Interviewer: The target is the HicB-like antitoxin of toxin-antitoxin system domain-containing protein from the Patescibacteria group: MVISKPSQIKLSVSITKQGKRYVAYSPALDFVTSGRSETEARKRFAEGVLLFLEGLEEMGTTEEVLKSLGWERERKQWQPPKIVSHSSMSLRIPVAV

The starting nanobody, numbered sequentially along its chain, is: QVQLQESGGGLVQAGGSLRLSCAASGNTDRIFYMGWYRQAPGKEREFVAGIYGNITISADSVKGRFTISRDNAKNTVYLQMNSLKPEDTAVYYCAARRSVYDPYYWGQGTQVTVSS

Computed backbone of the complex, before any changes:
């Protein structure tokens, strides 16, 4: 059971358009959600995170699973892996002829 | 509305293997969680294994013996059950959940019986 409902964590989330769907991803959890809009994909991602964390507590597997994803417990609260940097790379791809 | 149909149960000797399947139909878009639960006679339903996106979780009692997997194209989740023991005898239920605000959807179950 969550003792403090308003606890917050900060997750890095990227959203890409894949065909007609918008796909949300965060490296902290290594899973994706999608929606028909960016707003829907973002909302479904938040709901998925909550469902996942609730499921871990219900199953008694929170520590094992979050540690394997690189989360750390600080003062009785789990924190996602720290984001060291976020950037893009320009790469020259060989052209298929 | 999501309908779940389990299959693959049956009678098997201890040490044997079975593979359960659960096909989802209906409003299957955006199913985030699928999992397996079991209930032995006179006992409460217990979690066996679940999959959240790519992340799989198993109960300690089956870790190393059971493997959950998912085919998103077929909206189907599988439970590969190896090294079966008589205590694995139960009705196995498939479950699915779309989001934290939706209810669990349940299949009708498939019987697994492991003889010694």
């Amino acid at each position: 059971m969550v003792i403090s409902k308003p606890s917050q964590i900060k997750l890095s989330v990227s959203i890409t358009k894949q065909g007609k769907r918008y796909v949300a991803y965060s490296p902290a959890l290594d899973f994706v959600t999608s929606g028909r809009s960016e707003t829907e994909a973002r909302k479904r991602f938040a709901e998925g995170v909550l469902l996942f964390l609730e499921g871990l507590e219900e199953m008694g597997t929170t520590e094992e699973v979050l540690k394997s994803l690189g989360w750390e417990r600080e003062r009785k609260q789990w924190q996602p892996p720290k984001i060291v940097s976020h950037s893009s790379m320009s790469l020259r791809i060989p052209v298929a002829v | 509305q999501v309908q779940l149909q389990e299959s693959g149960g049956g009678l098997v000797q201890a040490g044997g293997s079975l593979r359960l399947s659960c096909a989802a139909s209906g409003n299957t878009d955006r199913i985030f969680y699928m999992g397996w639960y079991r209930q032995a006679p006179g006992k409460e339903r217990e979690f066996v294994a679940g999959i959240y996106g790519n992340i799989t979780i198993s109960a300690d009692s089956v870790k190393g013996r059971f493997t959950i997997s998912r085919d998103n194209a077929k909206n189907t989740v599988y439970l590969q059950m190896n090294s079966l023991k008589p205590e694995d005898t139960a009705v196995y239920y498939c479950a699915a959940r779309r989001s934290v605000y939706d209810p669990y959807y349940w299949g009708q179950g498939t019987q697994v019986t492991v003889s010694s």

Designer: All structures and binding changes here are computed predictions, not observations.

Interviewer: Does Arg97Asp, in the binder's CDR3, strengthen or weaken the complex?

Designer: It is predicted to weaken it. Arg97 rests against the target's Leu51, and with aspartate there is no reliable pose. A short, acidic side chain probably suits neither that leucine nor the target's nearby Glu54. The starting design remains the template.

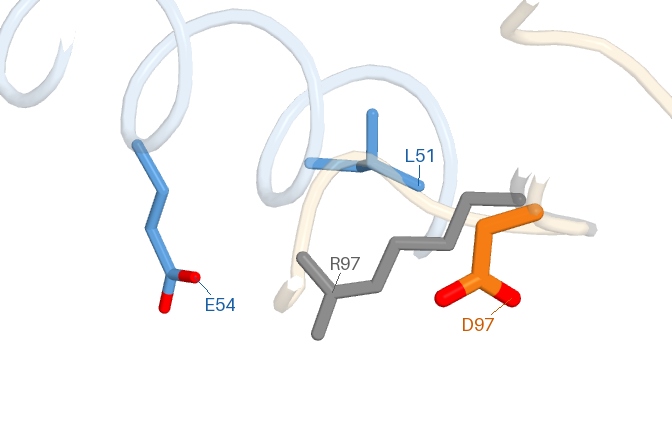
Arg97Asp overlaid on the template's pose near target Leu51 and Glu54, with the old side chain gray, the new orange and target residues blue. In every panel, a dashed line is a polar contact in that particular model; only those that persist from model to model count as bonds in the text.

Interviewer: Any binding penalty from Tyr33Trp in CDR1 with Tyr52Ser in CDR2?

Designer: Yes, a predicted penalty. Both tyrosines touch the target's Leu51 and Met59, and Tyr52 also reaches its Phe52. The variant finds no dependable placement. Serine may leave that hydrophobic patch uncovered, or tryptophan may crowd it.

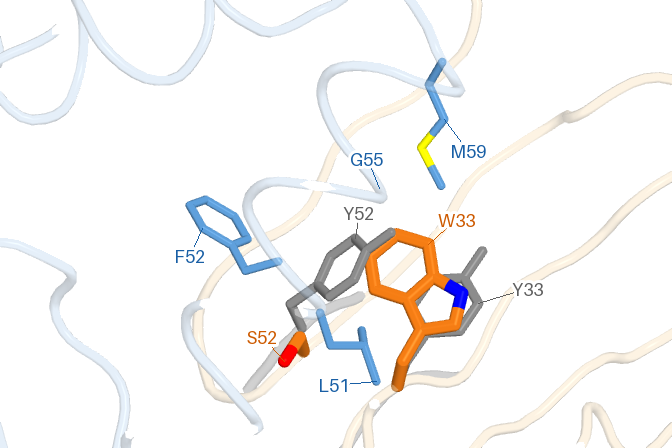
Tyr33Trp and Tyr52Ser overlaid on the template's pose near target Leu51, Phe52, Gly55 and Met59.

Interviewer: Does Arg30Tyr in CDR1 with Ile55Arg in CDR2 tend to improve or spoil binding?

Designer: Neither, in the prediction, so the template stays. Tyr30 escapes arginine's repulsion with target Arg36 and Arg44 but gives up a salt bridge to Glu40. As the pose shifts, Arg55 keeps isoleucine's contact with target Phe52, loses Phe31 and hydrogen-bonds to the Leu29 backbone. Gains and losses may cancel.

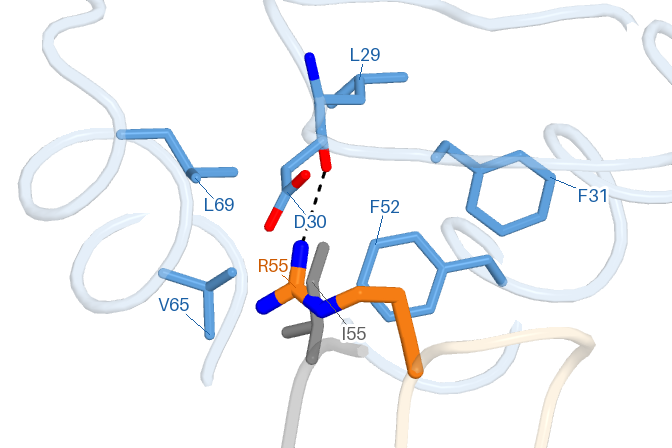
Ile55Arg with target Leu29, Asp30, Phe31, Phe52, Val65 and Leu69.

Interviewer: Is binding impaired by Asp29Glu in CDR1?

Designer: No, predicted binding is preserved. Neither acidic side chain holds a steady contact with the target, and packing changes only a little elsewhere. The template is unchanged.

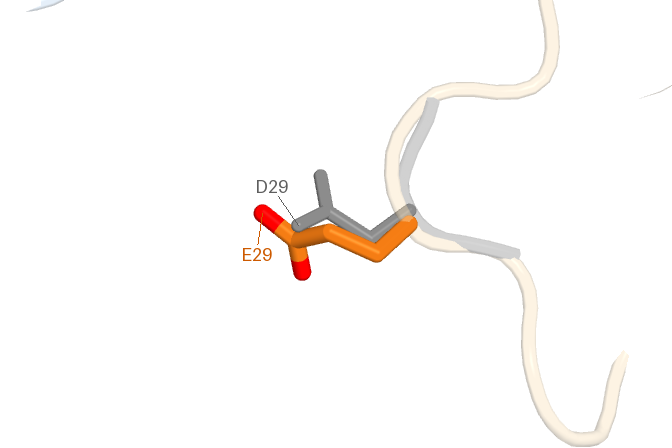
Asp29Glu with the old binder overlaid on the new pose and no target residue close enough to draw.

Interviewer: Evaluate Asp29Glu with Ile55Arg: better binder, worse, or equivalent?

Designer: A better binder, by prediction, and the new template. Glu29 still has no steady partner. Arg55 lies against target Phe31 and Phe52, as isoleucine does, while adding a hydrogen bond to the Leu29 backbone. Since Asp29Glu alone is neutral, arginine's greasy stem and polar tip seem to help, at least alongside Glu29.

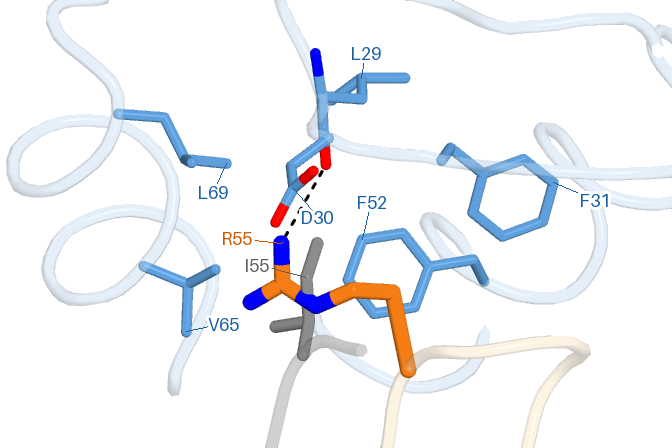
Ile55Arg among target Leu29, Asp30, Phe31, Phe52, Val65 and Leu69.

Interviewer: Do Asn54Thr in CDR2 and Arg97Tyr together strengthen or weaken the complex?

Designer: They greatly weaken the modelled complex. In the template, Asn54 hydrogen-bonds to the backbone of target Asp30 and Val32, while Arg97 touches Leu51 and forms a salt bridge with Glu54. Both polar anchors are replaced and no convincing pose emerges, so I can't divide the blame.

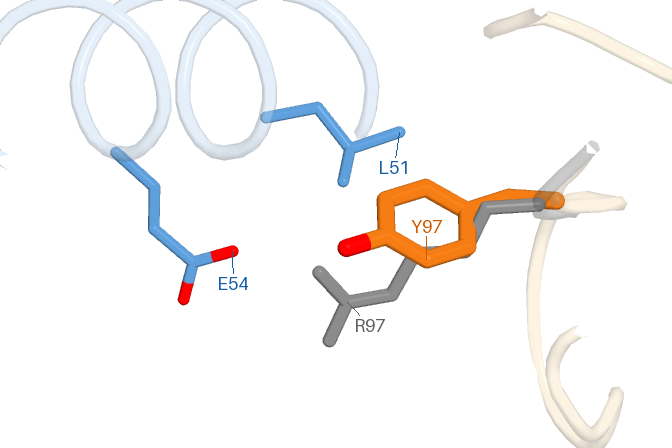
Arg97Tyr overlaid on the template's pose near target Leu51 and Glu54.

Interviewer: Any penalty from Tyr52Asn with Gly53Phe, both in CDR2?

Designer: Yes, a heavy predicted penalty. Tyr52 covers the target's Leu51, Phe52 and Gly55, and Gly53 just grazes its Val32. The variant's placement is uncertain. Removing the ring from that patch could hurt, as could forcing one in where glycine sits.

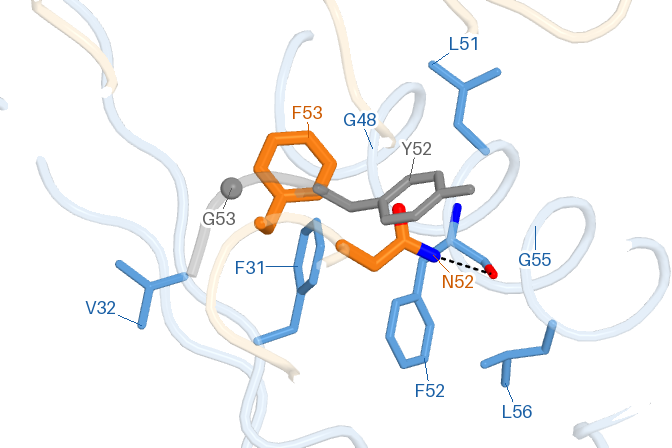
Tyr52Asn and Gly53Phe with target Phe31, Val32, Gly48, Leu51, Phe52, Gly55 and Leu56.

Interviewer: Would Arg55Asp with Val100Ile, in CDR3, improve or spoil binding?

Designer: They are expected to spoil it badly, and no reliable pose remains. Aspartate lacks arginine's reach across target Phe31 and Phe52, cannot donate its hydrogen bond to Leu29, and brings negative charge near Asp30. Val100 sits against target Leu50 and Leu51, where isoleucine might also fit poorly.

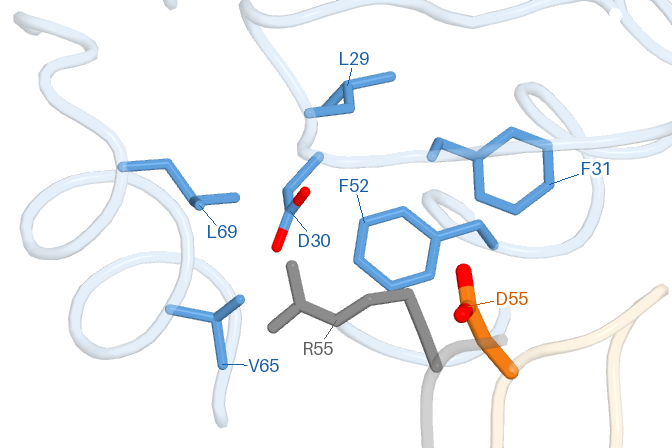
Arg55Asp with target Leu29, Asp30, Phe31, Phe52, Val65 and Leu69.

Interviewer: Is binding impaired by Tyr33Asn with Asn54Leu?

Designer: Yes, severely in the prediction. Tyr33 only brushes target Leu51 in this template, whereas Asn54 bonds to the target's backbone, which a leucine side chain cannot do. That makes position 54 the likelier cause, but with paired mutations and no trustworthy pose, this is an inference.

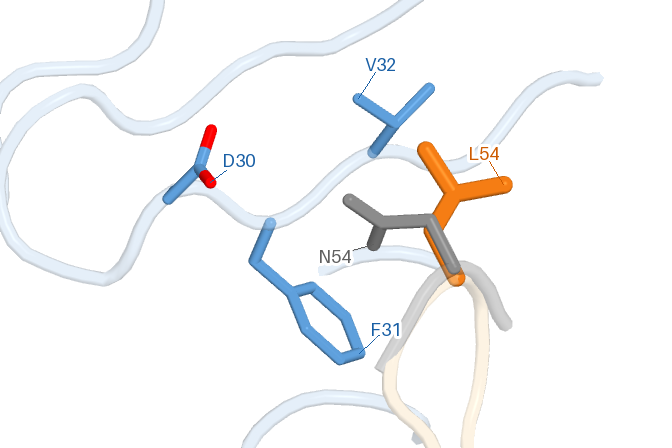
Asn54Leu overlaid on the template's pose near target Asp30, Phe31 and Val32.

Interviewer: Evaluate Ile31Phe in CDR1: better, worse, or equivalent?

Designer: A far worse predicted binder, with no settled pose. Ile31 makes only glancing contact with target Arg44, so the contacts don't explain the loss. The ring may disturb the loop's shape.

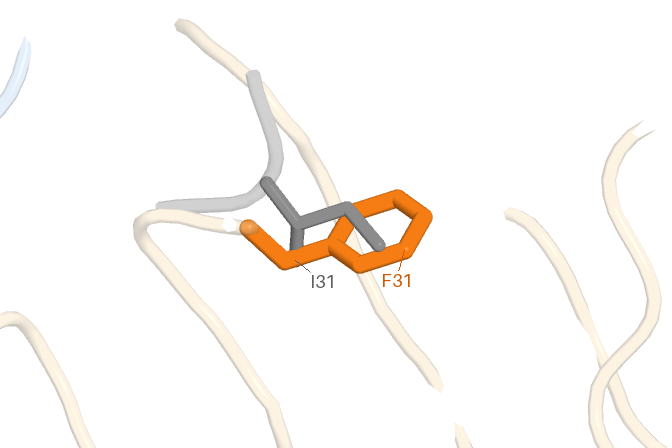
Ile31Phe overlaid on the template's pose, with no target residue close enough to draw.

Interviewer: Does Tyr33Phe strengthen or weaken the complex?

Designer: It strengthens the modelled complex and joins the template. Either ring just skims target Leu51. Elsewhere, the binder's Tyr37 gains a hydrogen bond to target Glu58, and its Arg30 a salt bridge to Glu40. Dropping the hydroxyl may let the binder settle more comfortably.

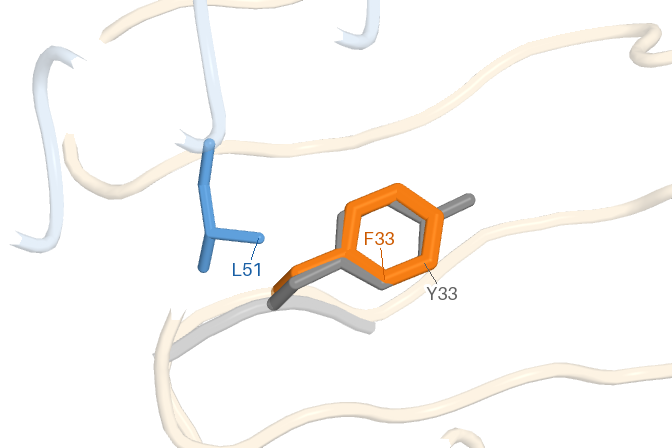
Tyr33Phe beside target Leu51.

Interviewer: Any penalty from Ser58Leu in CDR2?

Designer: Yes, a penalty is predicted. Leucine makes no more of the target's Met59 than serine's faint contact does, and the binder's Tyr37 loses its hold on target Glu58. The cost seems indirect.

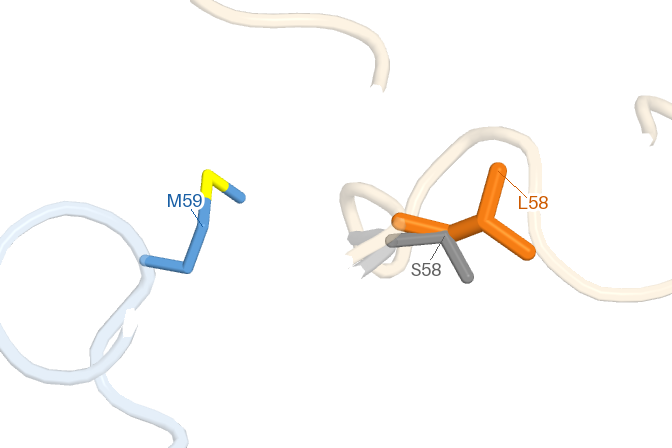
Ser58Leu beside target Met59.

Interviewer: Does Arg98Thr, in CDR3, tend to improve or spoil binding?

Designer: It tends to spoil predicted binding. Arg98 hardly contacts target Leu51, and Thr98 picks up a backbone hydrogen bond with target Arg44. However, the binder's Arg30 and Tyr37 lose their links to target Glu40 and Glu58, which may outweigh that gain.

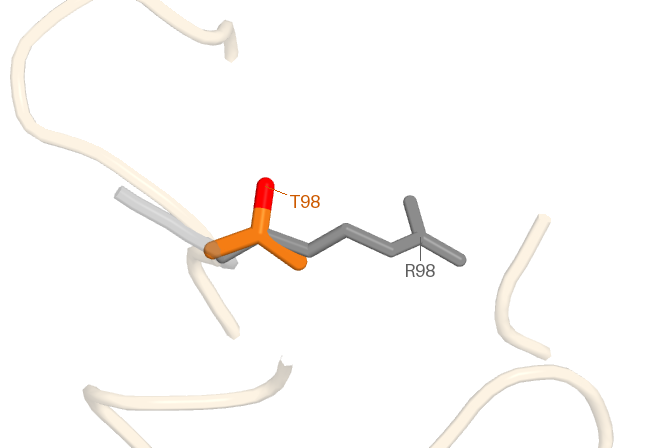
Arg98Thr, with no target residue close enough to draw.

Interviewer: Is binding impaired by Asn54Thr alone?

Designer: Yes, predicted binding is greatly impaired. Asparagine packs against target Phe31 and Val32 and hydrogen-bonds to the backbone of Asp30 and Val32. Threonine keeps no steady contact, and the pose shifts. This isolates position 54, and suggests that polarity is not enough without the amide's reach and geometry.

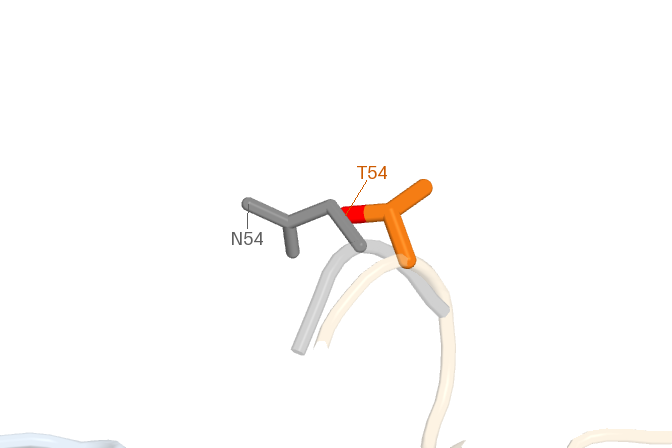
Asn54Thr with the old binder overlaid on the new pose and no target residue close enough to draw.

Interviewer: Evaluate Phe32Asn in CDR1: better, worse, or equivalent?

Designer: A far better predicted binder, and the new template. Phenylalanine lies against target Phe31, Thr33 and Gly48, whereas asparagine hydrogen-bonds to Arg44 and Glu47. An amide both accepts and donates hydrogen bonds, which probably suits these oppositely charged helix residues. The binder's Glu29 also gains a salt bridge to target Arg21 and a backbone hydrogen bond with Arg44, although it approaches the like-charged Glu40. The gain comes even though the binder's Arg30 and Tyr37 let go of target Glu40 and Glu58.

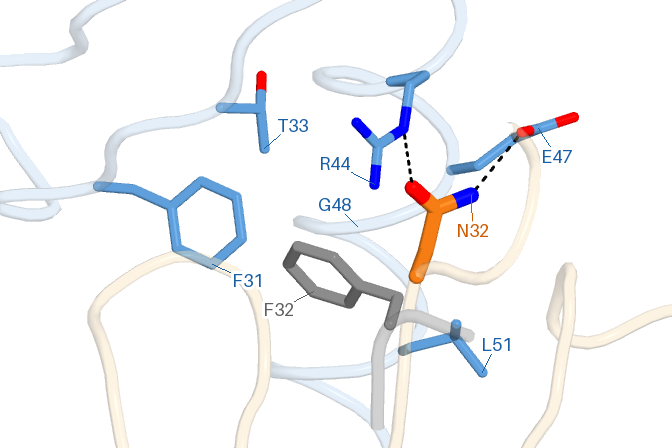
Phe32Asn with target Phe31, Thr33, Arg44, Glu47, Gly48 and Leu51.

Interviewer: Does Asp102Ser, in CDR3, strengthen or weaken the complex?

Designer: It is predicted to do neither. Neither side chain engages the target steadily, and a new contact between binder Arg30 and target Lys43 brings no evident benefit. The template keeps Asp102.

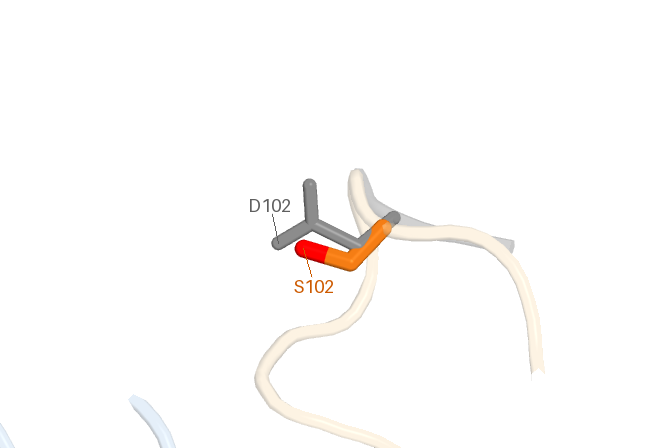
Asp102Ser, with no target residue close enough to draw.

Interviewer: Any penalty from Arg98Glu?

Designer: None predicted, and no bonus either, so Arg98 stays. Both residues only graze target Glu47 and Leu51. Since reversing the charge is tolerated here, threonine's earlier cost probably isn't about losing a positive charge, though the templates differ.

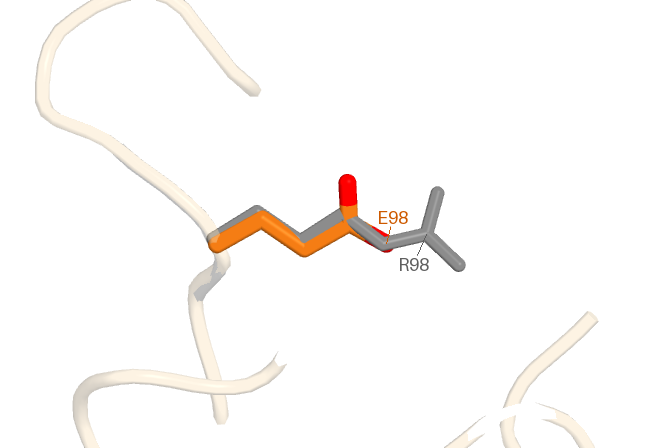
Arg98Glu, with no target residue close enough to draw.

Interviewer: Would Arg30Ser with Tyr101Glu, in CDR3, improve or spoil binding?

Designer: They improve it in the prediction, and both enter the template. Neither position has a steady target contact before or after, so the contacts don't explain the gain. A less positive binder might suit the target's nearby Lys43 and Arg44, but neither mutation can be credited alone.

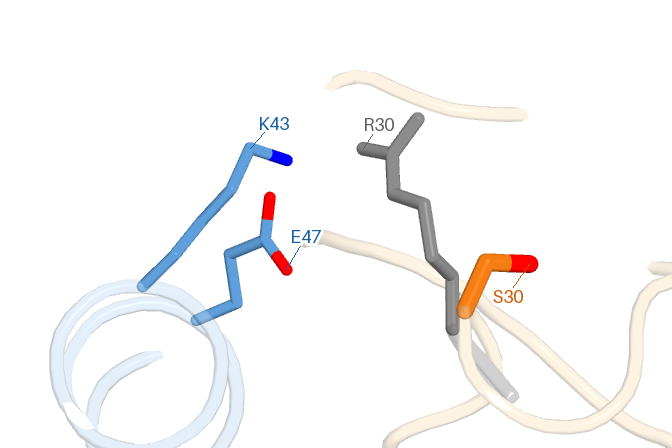
Arg30Ser near target Lys43 and Glu47.

Interviewer: Is binding impaired by Asn54Val with Arg98Asn?

Designer: Yes, sharply, as modelled. Val54 keeps the backbone-to-backbone hydrogen bond and packing with target Val32, but loses asparagine's side-chain hydrogen bonds and its contact with Phe31. Asn98, like arginine, scarcely reaches target Glu47 and Leu51. Position 54 is the likelier cause, consistent with threonine there.

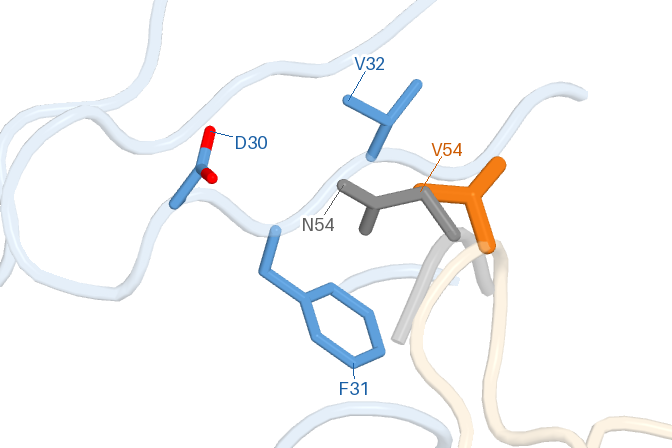
Asn54Val with target Asp30, Phe31 and Val32.

Interviewer: Which design comes out best overall?

Designer: The template carrying Asp29Glu, Arg30Ser, Phe32Asn, Tyr33Phe, Ile55Arg and Tyr101Glu. It is predicted to bind far better than the start, with a confidently modelled interface. Its sequence is: QVQLQESGGGLVQAGGSLRLSCAASGNTESINFMGWYRQAPGKEREFVAGIYGNRTISADSVKGRFTISRDNAKNTVYLQMNSLKPEDTAVYYCAARRSVEDPYYWGQGTQVTVSS

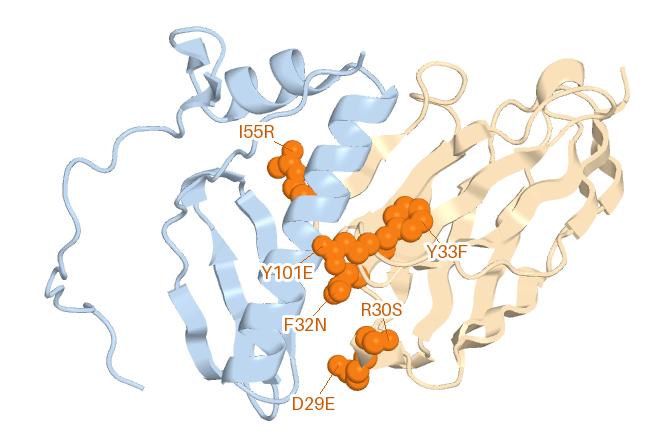
The whole final complex, with the target pale blue, the binder pale orange and side chains that differ from the start as orange spheres.

Interviewer: What does this target want from a binder?

Designer: The predictions favor asparagine at binder position 54, hydrogen-bonded to the backbone of the target's strand at Asp30 and Val32. Beside it, they favor a long, positive Arg55, which in the final design covers target Phe31 and Phe52 and forms a salt bridge with Asp30.

On the charged stretch of the target's helix, they favor a small amide at binder position 32, bridging Arg44 and Glu47. The binder's acidic Glu29 pairs with target Arg21 and Arg44, and its Arg97 with Glu54. The target's hydrophobic face, from Leu50 through Leu51, Phe52 and Leu56 to Met59, is covered by the binder's aromatic Phe47 and Tyr52 and its aliphatic Ile57 and Val100. At binder position 33, phenylalanine is preferred to tyrosine.

The predictions argue against replacing Asn54, putting aspartate at binder position 97, or introducing phenylalanine at 31, leucine at 58 or threonine at 98. Aspartate at 55 and small polar residues at 52 also look unfavorable, although those appear only in paired mutations.